The target was the anti-sigma factor antagonist from Micromonosporaceae.

Target sequence: MTLTTAVREWQLEVTATARPEGIRLRGEADIFTLPTLEIALEMLVGRANDATVDLRELTFIDVIGLRALARAAIHLRSRGRCLRLSGASRQIRRVLGLLGWAELFEFPC

Starting binder sequence: KDDDDDKEDLAEEVEEMFDRFEERLEEARKNGDMNPETLKELMKEGREIMEKILEALDKEDEDDED

Backbone model:
Amino acid sequence: MTLTTAVREWQLEVTATARPEGIRLRGEADIFTLPTLEIALEMLVGRANDATVDLRELTFIDVIGLRALARAAIHLRSRGRCLRLSGASRQIRRVLGLLGWAELFEFPC
Amino acid sequence: KDDDDDKEDLAEEVEEMFDRFEERLEEARKNGDMNPETLKELMKEGREIMEKILEALDKEDEDDED
């Protein structure tokens, strides 16, 4: 019997925030944690007007995670609202720019 | 202007990689092939796309030669 399956699905923690309204991401956003991220973003899009995603504790994100954020931003824009990315590193902002997605977000100070 | 051509080629290559990646992800989700091995392959592809982008961005900073 195989006793070990090394799946790290709990490497992403999502915490609700209130001021500003939104969520904080901690850990890694990738295909293994995508279901957790997508559920949180769906709840945020469905309930919040303007919303913030705090990236200060995010240690890794790949294109899958960035796409999920971009899709959430697009959904909010369709309702006349915006998604803010707080604490996005310069590197993340440059990647979003290359992908053509930077304009979907607001980047608060 | 050659530098601008390199960036346009990179953007096209990244977009093609992402399109193929999205097609694989969509097919896996529809077919229920989200097993651990498929997830690992998709993660590796996503990381490769990110690494290619980051290497290109860092390379522009490093092309100031010795």
């Amino acid at each position: 019997m195989t006793l070990t399956t090394a799946v790290r699905e709990w490497q992403l923690e999502v915490t609700a925030t209130a001021r500003p309204e939104g969520i904080r991401l901690r850990g890694e956003a990738d295909i293994f944690t995508l279901p957790t991220l997508e559920i949180a973003l769906e709840m945020l899009v469905g309930r919040a007007n303007d919303a913030t995603v705090d990236l200060r504790e995010l240690t890794f994100i790949d294109v899958i995670g960035l796409r999920a954020l971009a899709r959430a931003a697009i959904h909010l824009r369709s309702r006349g609202r915006c998604l803010r990315l707080s604490g996005a590193s310069r590197q993340i902002r440059r990647v979003l720019g290359l992908l053509g997605w930077a304009e979907l977000f607001e980047f608060p100070c | 202007k050659d530098d601008d051509d390199d960036k346009e080629d990179l953007a096209e290559e990244v977009e093609e990689m992402f399109d193929r990646f999205e097609e694989r992800l969509e097919e896996a989700r529809k077919n229920g092939d989200m097993n651990p091995e498929t997830l690992k392959e998709l993660m590796k592809e996503g990381r490769e796309i990110m690494e290619k982008i980051l290497e290109a961005l860092d390379k522009e900073d490093e092309d100031d030669e010795d």

All structures and effects described here were computed, and none was confirmed by experiment.

Due to G46N/L57E, both in the binder's second helix, the predicted interaction was undermined. Gly46 had lain at the edge of the target's Asp62 and Val63, and Leu57 had rested against its Arg94 and Val95. The variant could not be placed reliably, so its contacts were unknown. A charged glutamate plausibly suited the valine surface poorly, but the starting design remained the parent with neither change tested alone.

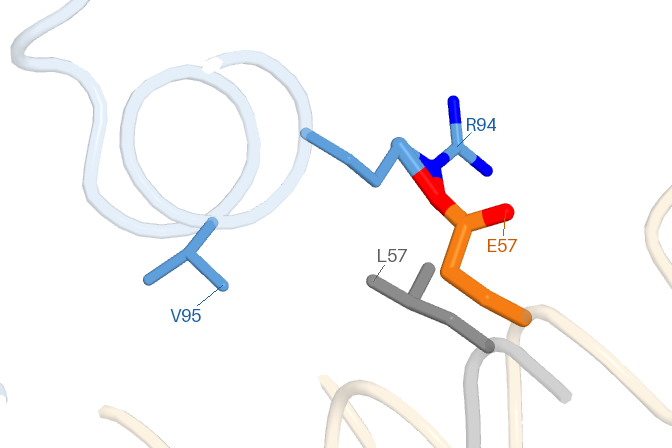
L57E beside the target's Arg94 and Val95, with the old side chain in gray, the new one in orange and target residues in blue. The close-ups each come from a single predicted structure, whose polar contacts are dashed; the text goes by what most predictions agree on, which may be fewer bonds.

Predicted binding after G46R/I49V/L54N was about the same. Arg46 formed salt bridges with the target's Asp30 and Asp62, but the shorter Val49 lost the target's Val63, and Asn54 kept Gln91 while giving up Val95. The binder shifted, apparently trading hydrophobic contact for charge pairing, and the changes were not retained.

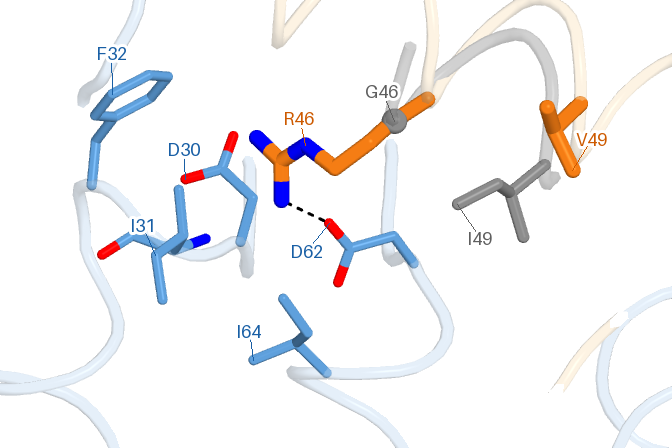
G46R and I49V with the target's Asp30, Asp62 and Ile64, the old binder laid onto the new pose.

I49V/I53L pushed modelled binding essentially nowhere. This time Val49 stayed against the target's Val63, while Leu53 kept Val95 and Leu98 and also reached Leu99. These hydrophobic surfaces seemed to tolerate modest reshaping of aliphatic side chains. The parent was unchanged.

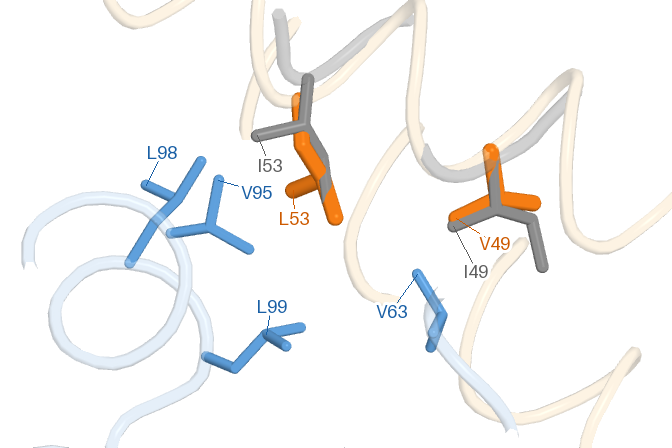
I53L and I49V with the target's Val63, Val95, Leu98 and Leu99.

Were the binder to take on E22Q/L25N/L57E, the expected result would be a loss of binding. In the first helix, the changes removed the charge that paired Glu22 with the target's Arg67 and put a polar residue near its Ile31. No dependable structure emerged, and the variant was dropped. Since the first variant had behaved likewise, suspicion fell on their shared L57E.

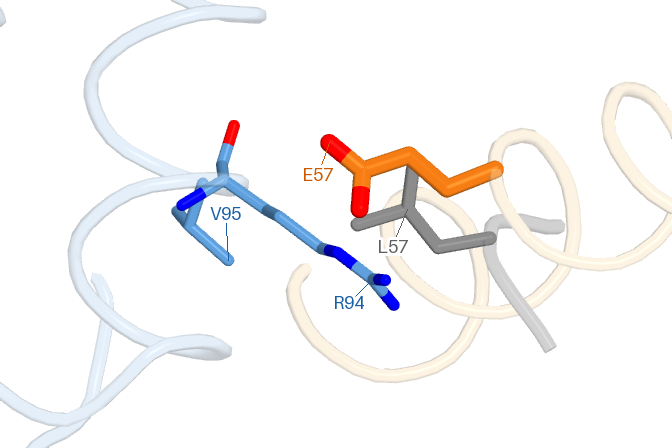
L57E near the target's Arg94 and Val95.

For A11Q/F21H/M43H, predicted binding to the target was higher. His43 preserved the methionine's contacts with the target loop of Asp30, Ile31 and Phe32 and added a hydrogen bond to Asp30. His21 took over the phenylalanine's place against the target's Ile64, and Gln11 grazed Leu98 and Leu99. A ring that can also hydrogen-bond may have suited the partly polar loop, although its share of the gain was not isolated. This variant became the parent.

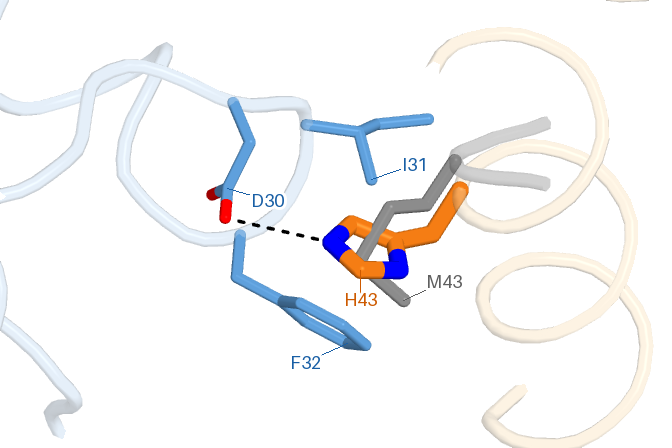
M43H against the target's Asp30, Ile31 and Phe32.

In this model, F18I/L39K appeared to leave the binder better at binding the target. Ile18 met the same target residues as the phenylalanine, Val63, Leu99 and Trp101, and Lys39 stayed against Phe32, as the nonpolar stem of a lysine can. Elsewhere, the binder's Glu22 gained a salt bridge to the target's Arg71, and its Ile53 gained contact with Leu98. The smaller residue at position 18 may have let the helices settle more closely. Both changes were carried forward.

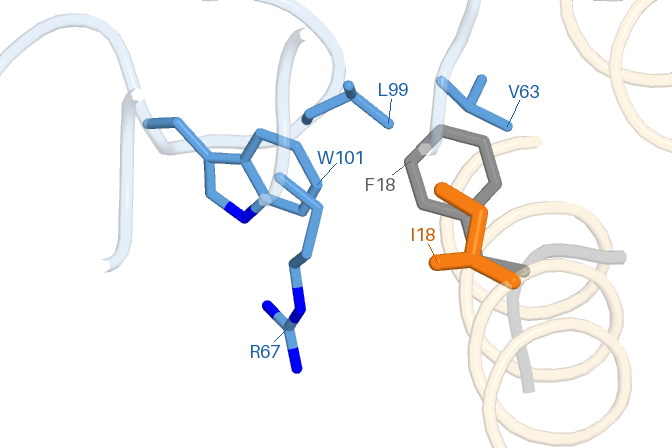
F18I among the target's Val63, Arg67, Leu99 and Trp101.

Due to E22W/K39D/D61G, the modelled interaction was weakened. Trp22 abandoned the target's Arg67 and Arg71 to lie on Ile31 and Ile64, Asp39 only brushed Phe32, and Gly61 could not pair with Arg94. The binder shifted, and its Arg29 parted from the target's Glu38. The new hydrophobic contacts apparently did not repay these losses, and the parent was kept.

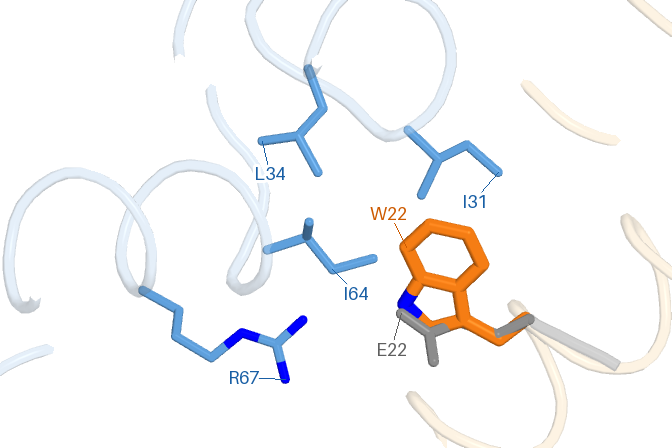
E22W with the target's Ile31, Ile64 and Arg67, the old binder laid onto the new pose.

Binding after K40E/I53L/L54Y was predicted to be much the same. Glu40 formed a salt bridge with the target's Arg8, Leu53 reproduced the isoleucine's contacts, and Tyr54 extended from Gln91 onto Val95. The binder's Ile18 meanwhile lost the target's Leu99. The added contacts brought no clear advantage, and the variant was not adopted.

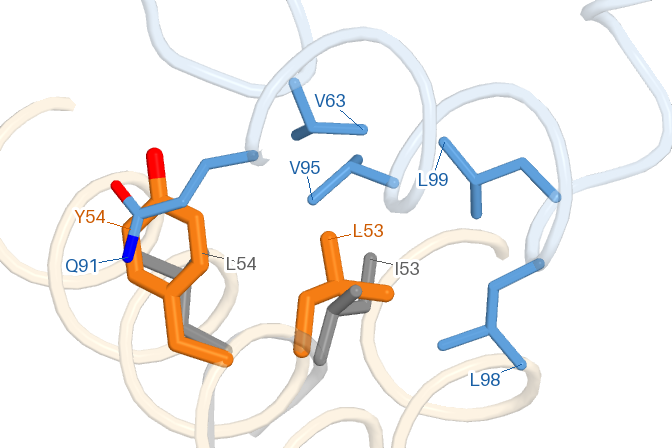
I53L and L54Y with the target's Gln91, Val95, Leu98 and Leu99.

L25V/K40E pushed predicted binding sharply downward. Leu25 had rested on the target's Ile31 and Ile64, whereas Val25 only skimmed Ile31, and Glu40 found no lasting partner. The binder took up a different pose altogether, so the loss could not be read as a local effect of either side chain. The variant was discarded.

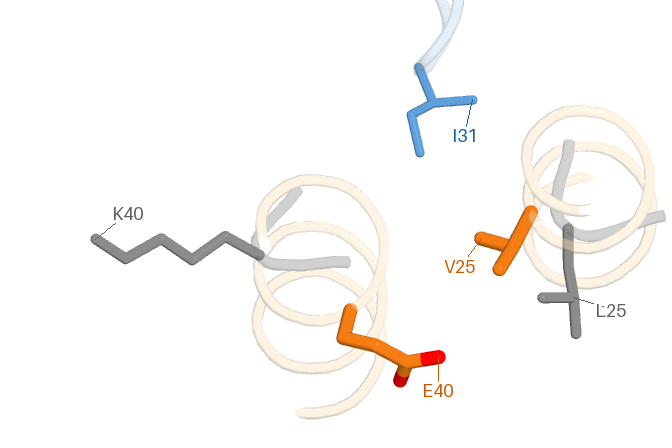
L25V and K40E with the target's Ile31, the old binder laid onto the new pose.

With E22M/I49W/D61W, the expected result was a large loss of binding. Met22 kept only the target's Ile64, Trp49 failed to hold Val63, and Trp61 lay against Arg94 without a charge to pair with it. Tryptophan may have been too bulky for position 49, and the binder's neighbouring Met50 also lost the target's Asp62. The parent stood.

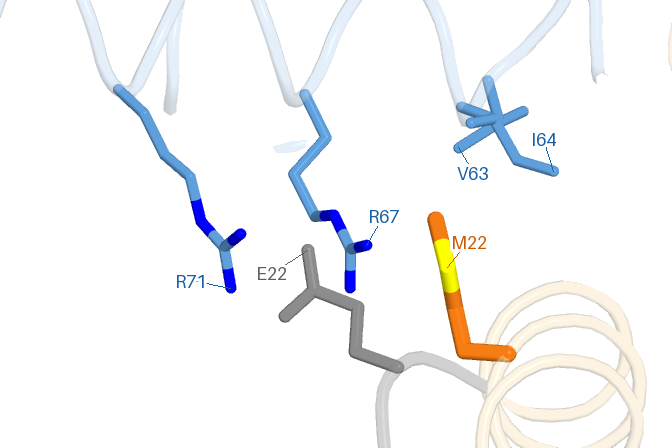
E22M near the target's Ile64, Arg67 and Arg71.

For Q11S/I18F/D61L, computed binding was far lower. The restored Phe18 kept the target's Val63 but faced Ile64 and Arg67 instead of Leu99 and Trp101. Ser11 only grazed Leu98, and Leu61 replaced the salt bridge to Arg94 with nonpolar contact. The binder's Leu25 and Arg29 also lost target partners, suggesting that the first helix sat less well. None of the changes was kept.

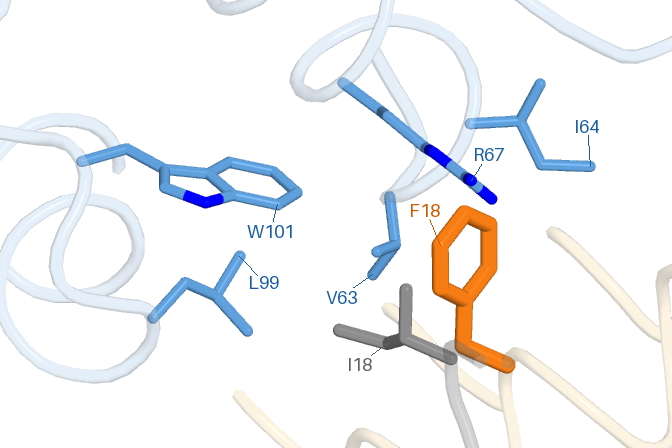
I18F among the target's Val63, Ile64, Arg67, Leu99 and Trp101.

In this model, E22N/R29E appeared to leave the binder much worse at binding. Neither new residue held the target, the salt bridges to its Arg67, Arg71 and Glu38 vanished, and the binder moved to another pose. Reversing the charge at position 29 would have set a glutamate opposite the target's Glu38, a likely source of repulsion. The parent was retained.

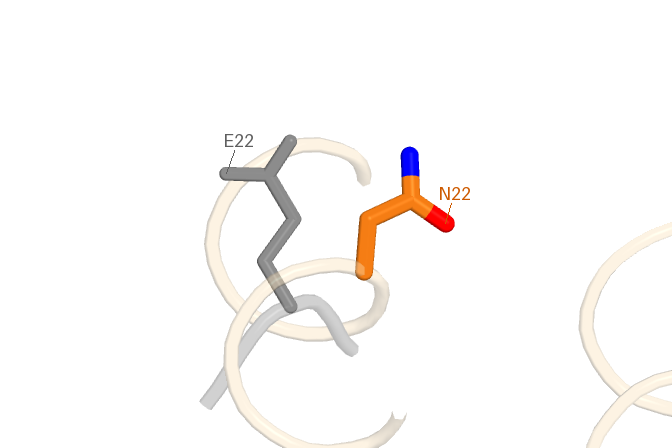
E22N, with the old binder laid onto the new pose and no target residue close enough to be drawn.

Due to L10F/I49L/L57R, the predicted interaction was severely undermined. Phe10 lost a marginal contact with the target's Leu98, and Leu49 no longer held Val63. Leu57 had lain against the target's Arg94 and Val95, with a backbone hydrogen bond to the former, but Arg57 met only Leu98. The variant was rejected, and with either charge now tried, position 57 seemed to favor a hydrophobic residue.

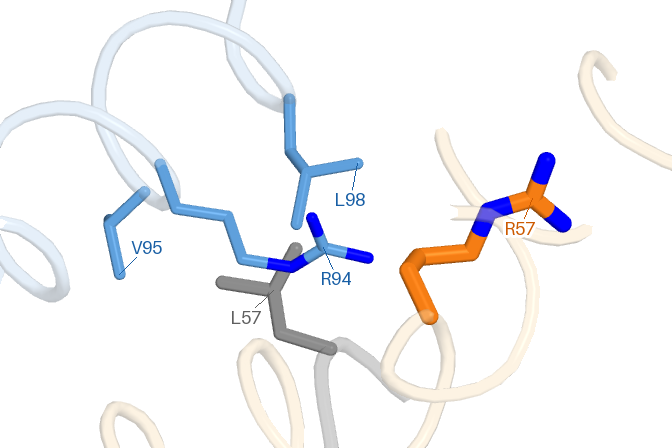
L57R beside the target's Arg94, Val95 and Leu98.

Modelled binding after I18M/D19E/R47K was weaker. Met18 kept the target's Val63, Leu99 and Trp101, Lys47 kept Phe60, and Glu19 lost only a faint contact with Arg67. The binder's Leu25 slipped off the target's Ile64, but these small differences did not readily explain the decline. The parent was unchanged.

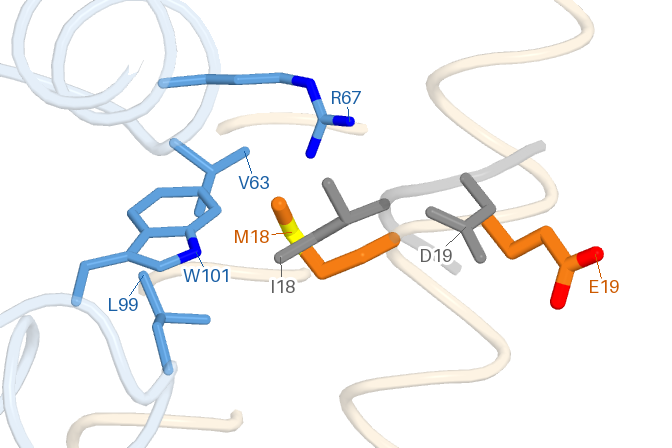
I18M and D19E with the target's Val63, Arg67, Leu99 and Trp101.

D19W/M50F/D61W drove predicted binding steeply downward. Trp19 made no stable contact, Phe50 kept the target's Asp62 and Val95 but lost Val63, and Trp61 scarcely reached Arg94. A rigid ring may have fitted position 50 less well than flexible methionine. The binder's Asp58 paired with Arg94 instead, but this did not rescue the variant, which was set aside.

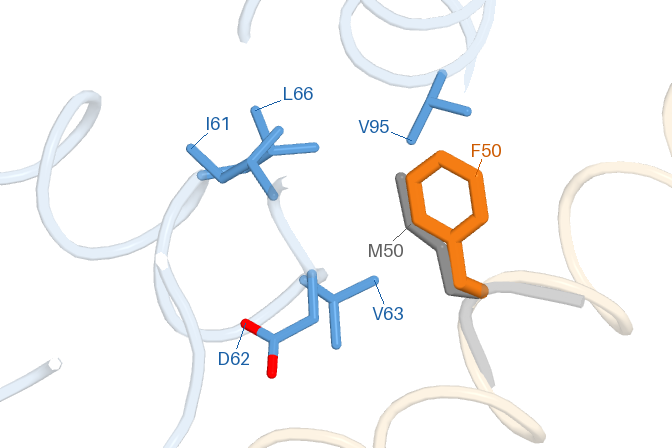
M50F among the target's Asp62, Val63, Leu66 and Val95.

With E22V/K40E/L54Y, the expected result was an improvement in binding. Val22 gave up the salt bridges to the target's Arg67 and Arg71, along with contact with Ile64, but still lay against Arg67. Glu40 paired with the target's Arg8, and Tyr54 covered Gln91 and Val95. The latter two changes had been neutral alongside I53L, so either the valine or the retention of Ile53 may have made the difference. A charge at position 22 was evidently dispensable, and this variant became the parent.

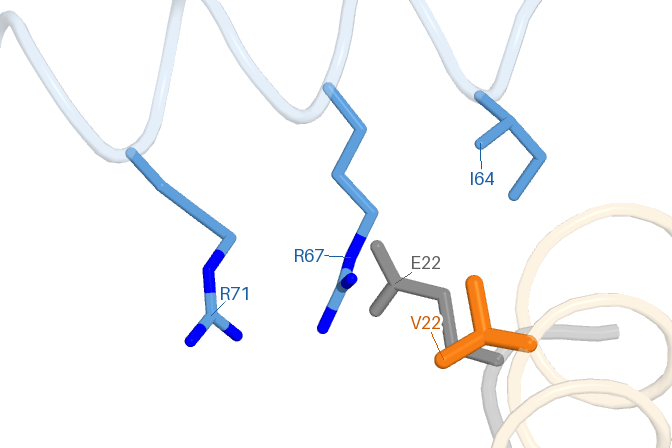
E22V near the target's Ile64, Arg67 and Arg71.

For I18L/E60V, predicted binding held roughly steady. Leu18 kept the target's Val63 and added Trp101, while Val60 gave up a salt bridge to Arg94. The effects may have cancelled, or the binder's Asp61 may have sufficed to pair with that arginine. Neither change was carried forward.

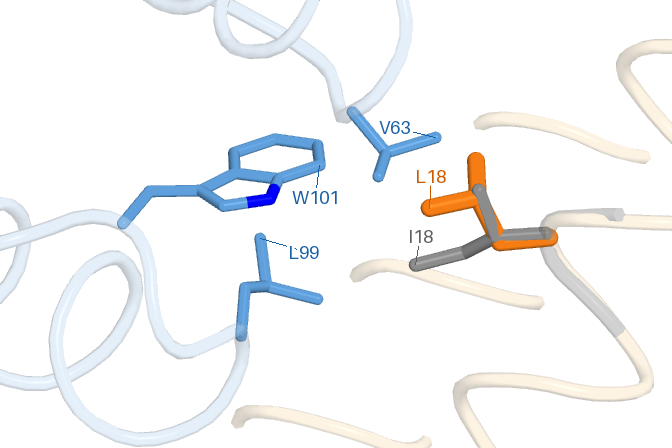
I18L with the target's Val63, Leu99 and Trp101.

In this model, V14I/L25V/G46A appeared to leave the binder better at binding the target. Ala46 rested on the target's Asp62, which glycine had only approached, and alanine generally stabilizes a helix as well. Ile14 grazed Leu98 and Leu99, while Val25 kept Ile31 but released Ile64. The binder's His21 also left Ile64, and its Pro36 reached the target's Thr5. L25V had earlier accompanied a large loss, so its effect probably depended on the surrounding sequence. All three changes were kept.

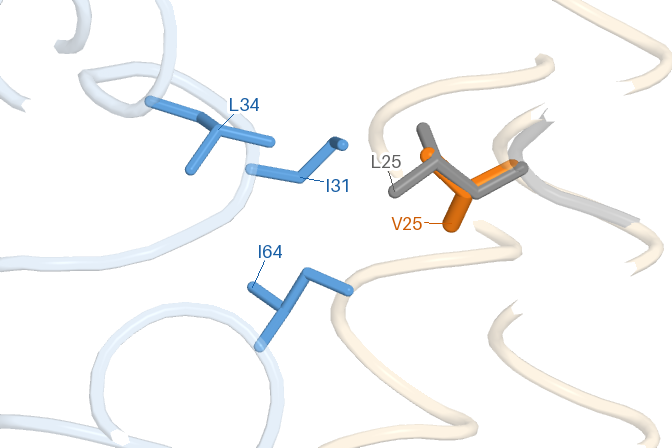
L25V beside the target's Ile31, Leu34 and Ile64.

This last variant was the best overall. It carried A11Q/V14I/F18I/F21H/E22V/L25V/L39K/K40E/M43H/G46A/L54Y, had a confidently modelled interface, and was predicted to bind far better than the starting design.

Final binder sequence: KDDDDDKEDLQEEIEEMIDRHVERVEEARKNGDMNPETKEELHKEAREIMEKIYEALDKEDEDDED

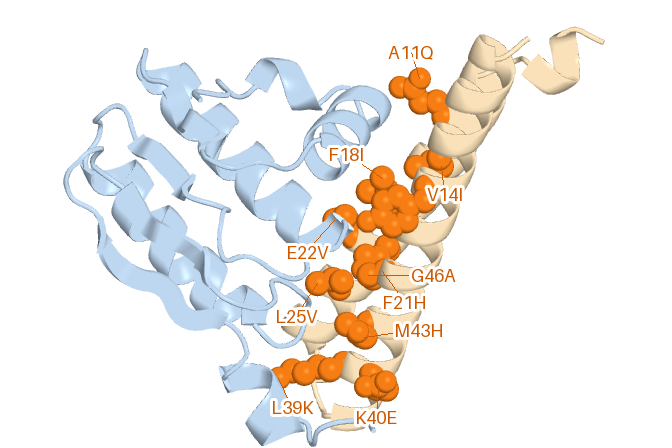
The whole final complex, with the target in pale blue, the binder in pale orange and the side chains that differ from the start as orange spheres.

Taken together, the predictions favored a hydrophobic centre with matched charges around it, although changes made in groups left each individual contribution an inference. The binder's Ile18, Ile49, Met50, Ile53 and Leu57 covered the target's Val63, Val95, Leu98 and Leu99, with Tyr54 spanning Gln91 and Val95. Isoleucine or leucine served at positions 18 and 53, valine at 22 against the target's Arg67, and alanine at 46 against its Asp62. The target's loop from Asp30 to Phe32 was held by the binder's Val25, Met34, Lys39, Leu42 and His43, the histidine offering both a ring and a hydrogen bond, finally to the target's Arg8.

At the rim, the favored design placed the binder's Arg29 opposite the target's Glu38, Lys39 opposite Glu9, Glu40 opposite Arg8, and Glu60 and Asp61 opposite Arg94. The predictions argued against a charge at binder position 57, an acid at 29, and aromatic bulk at 18, 22, 49 or 50. They also favored keeping Asp61, since every variant that replaced it was predicted to bind less well.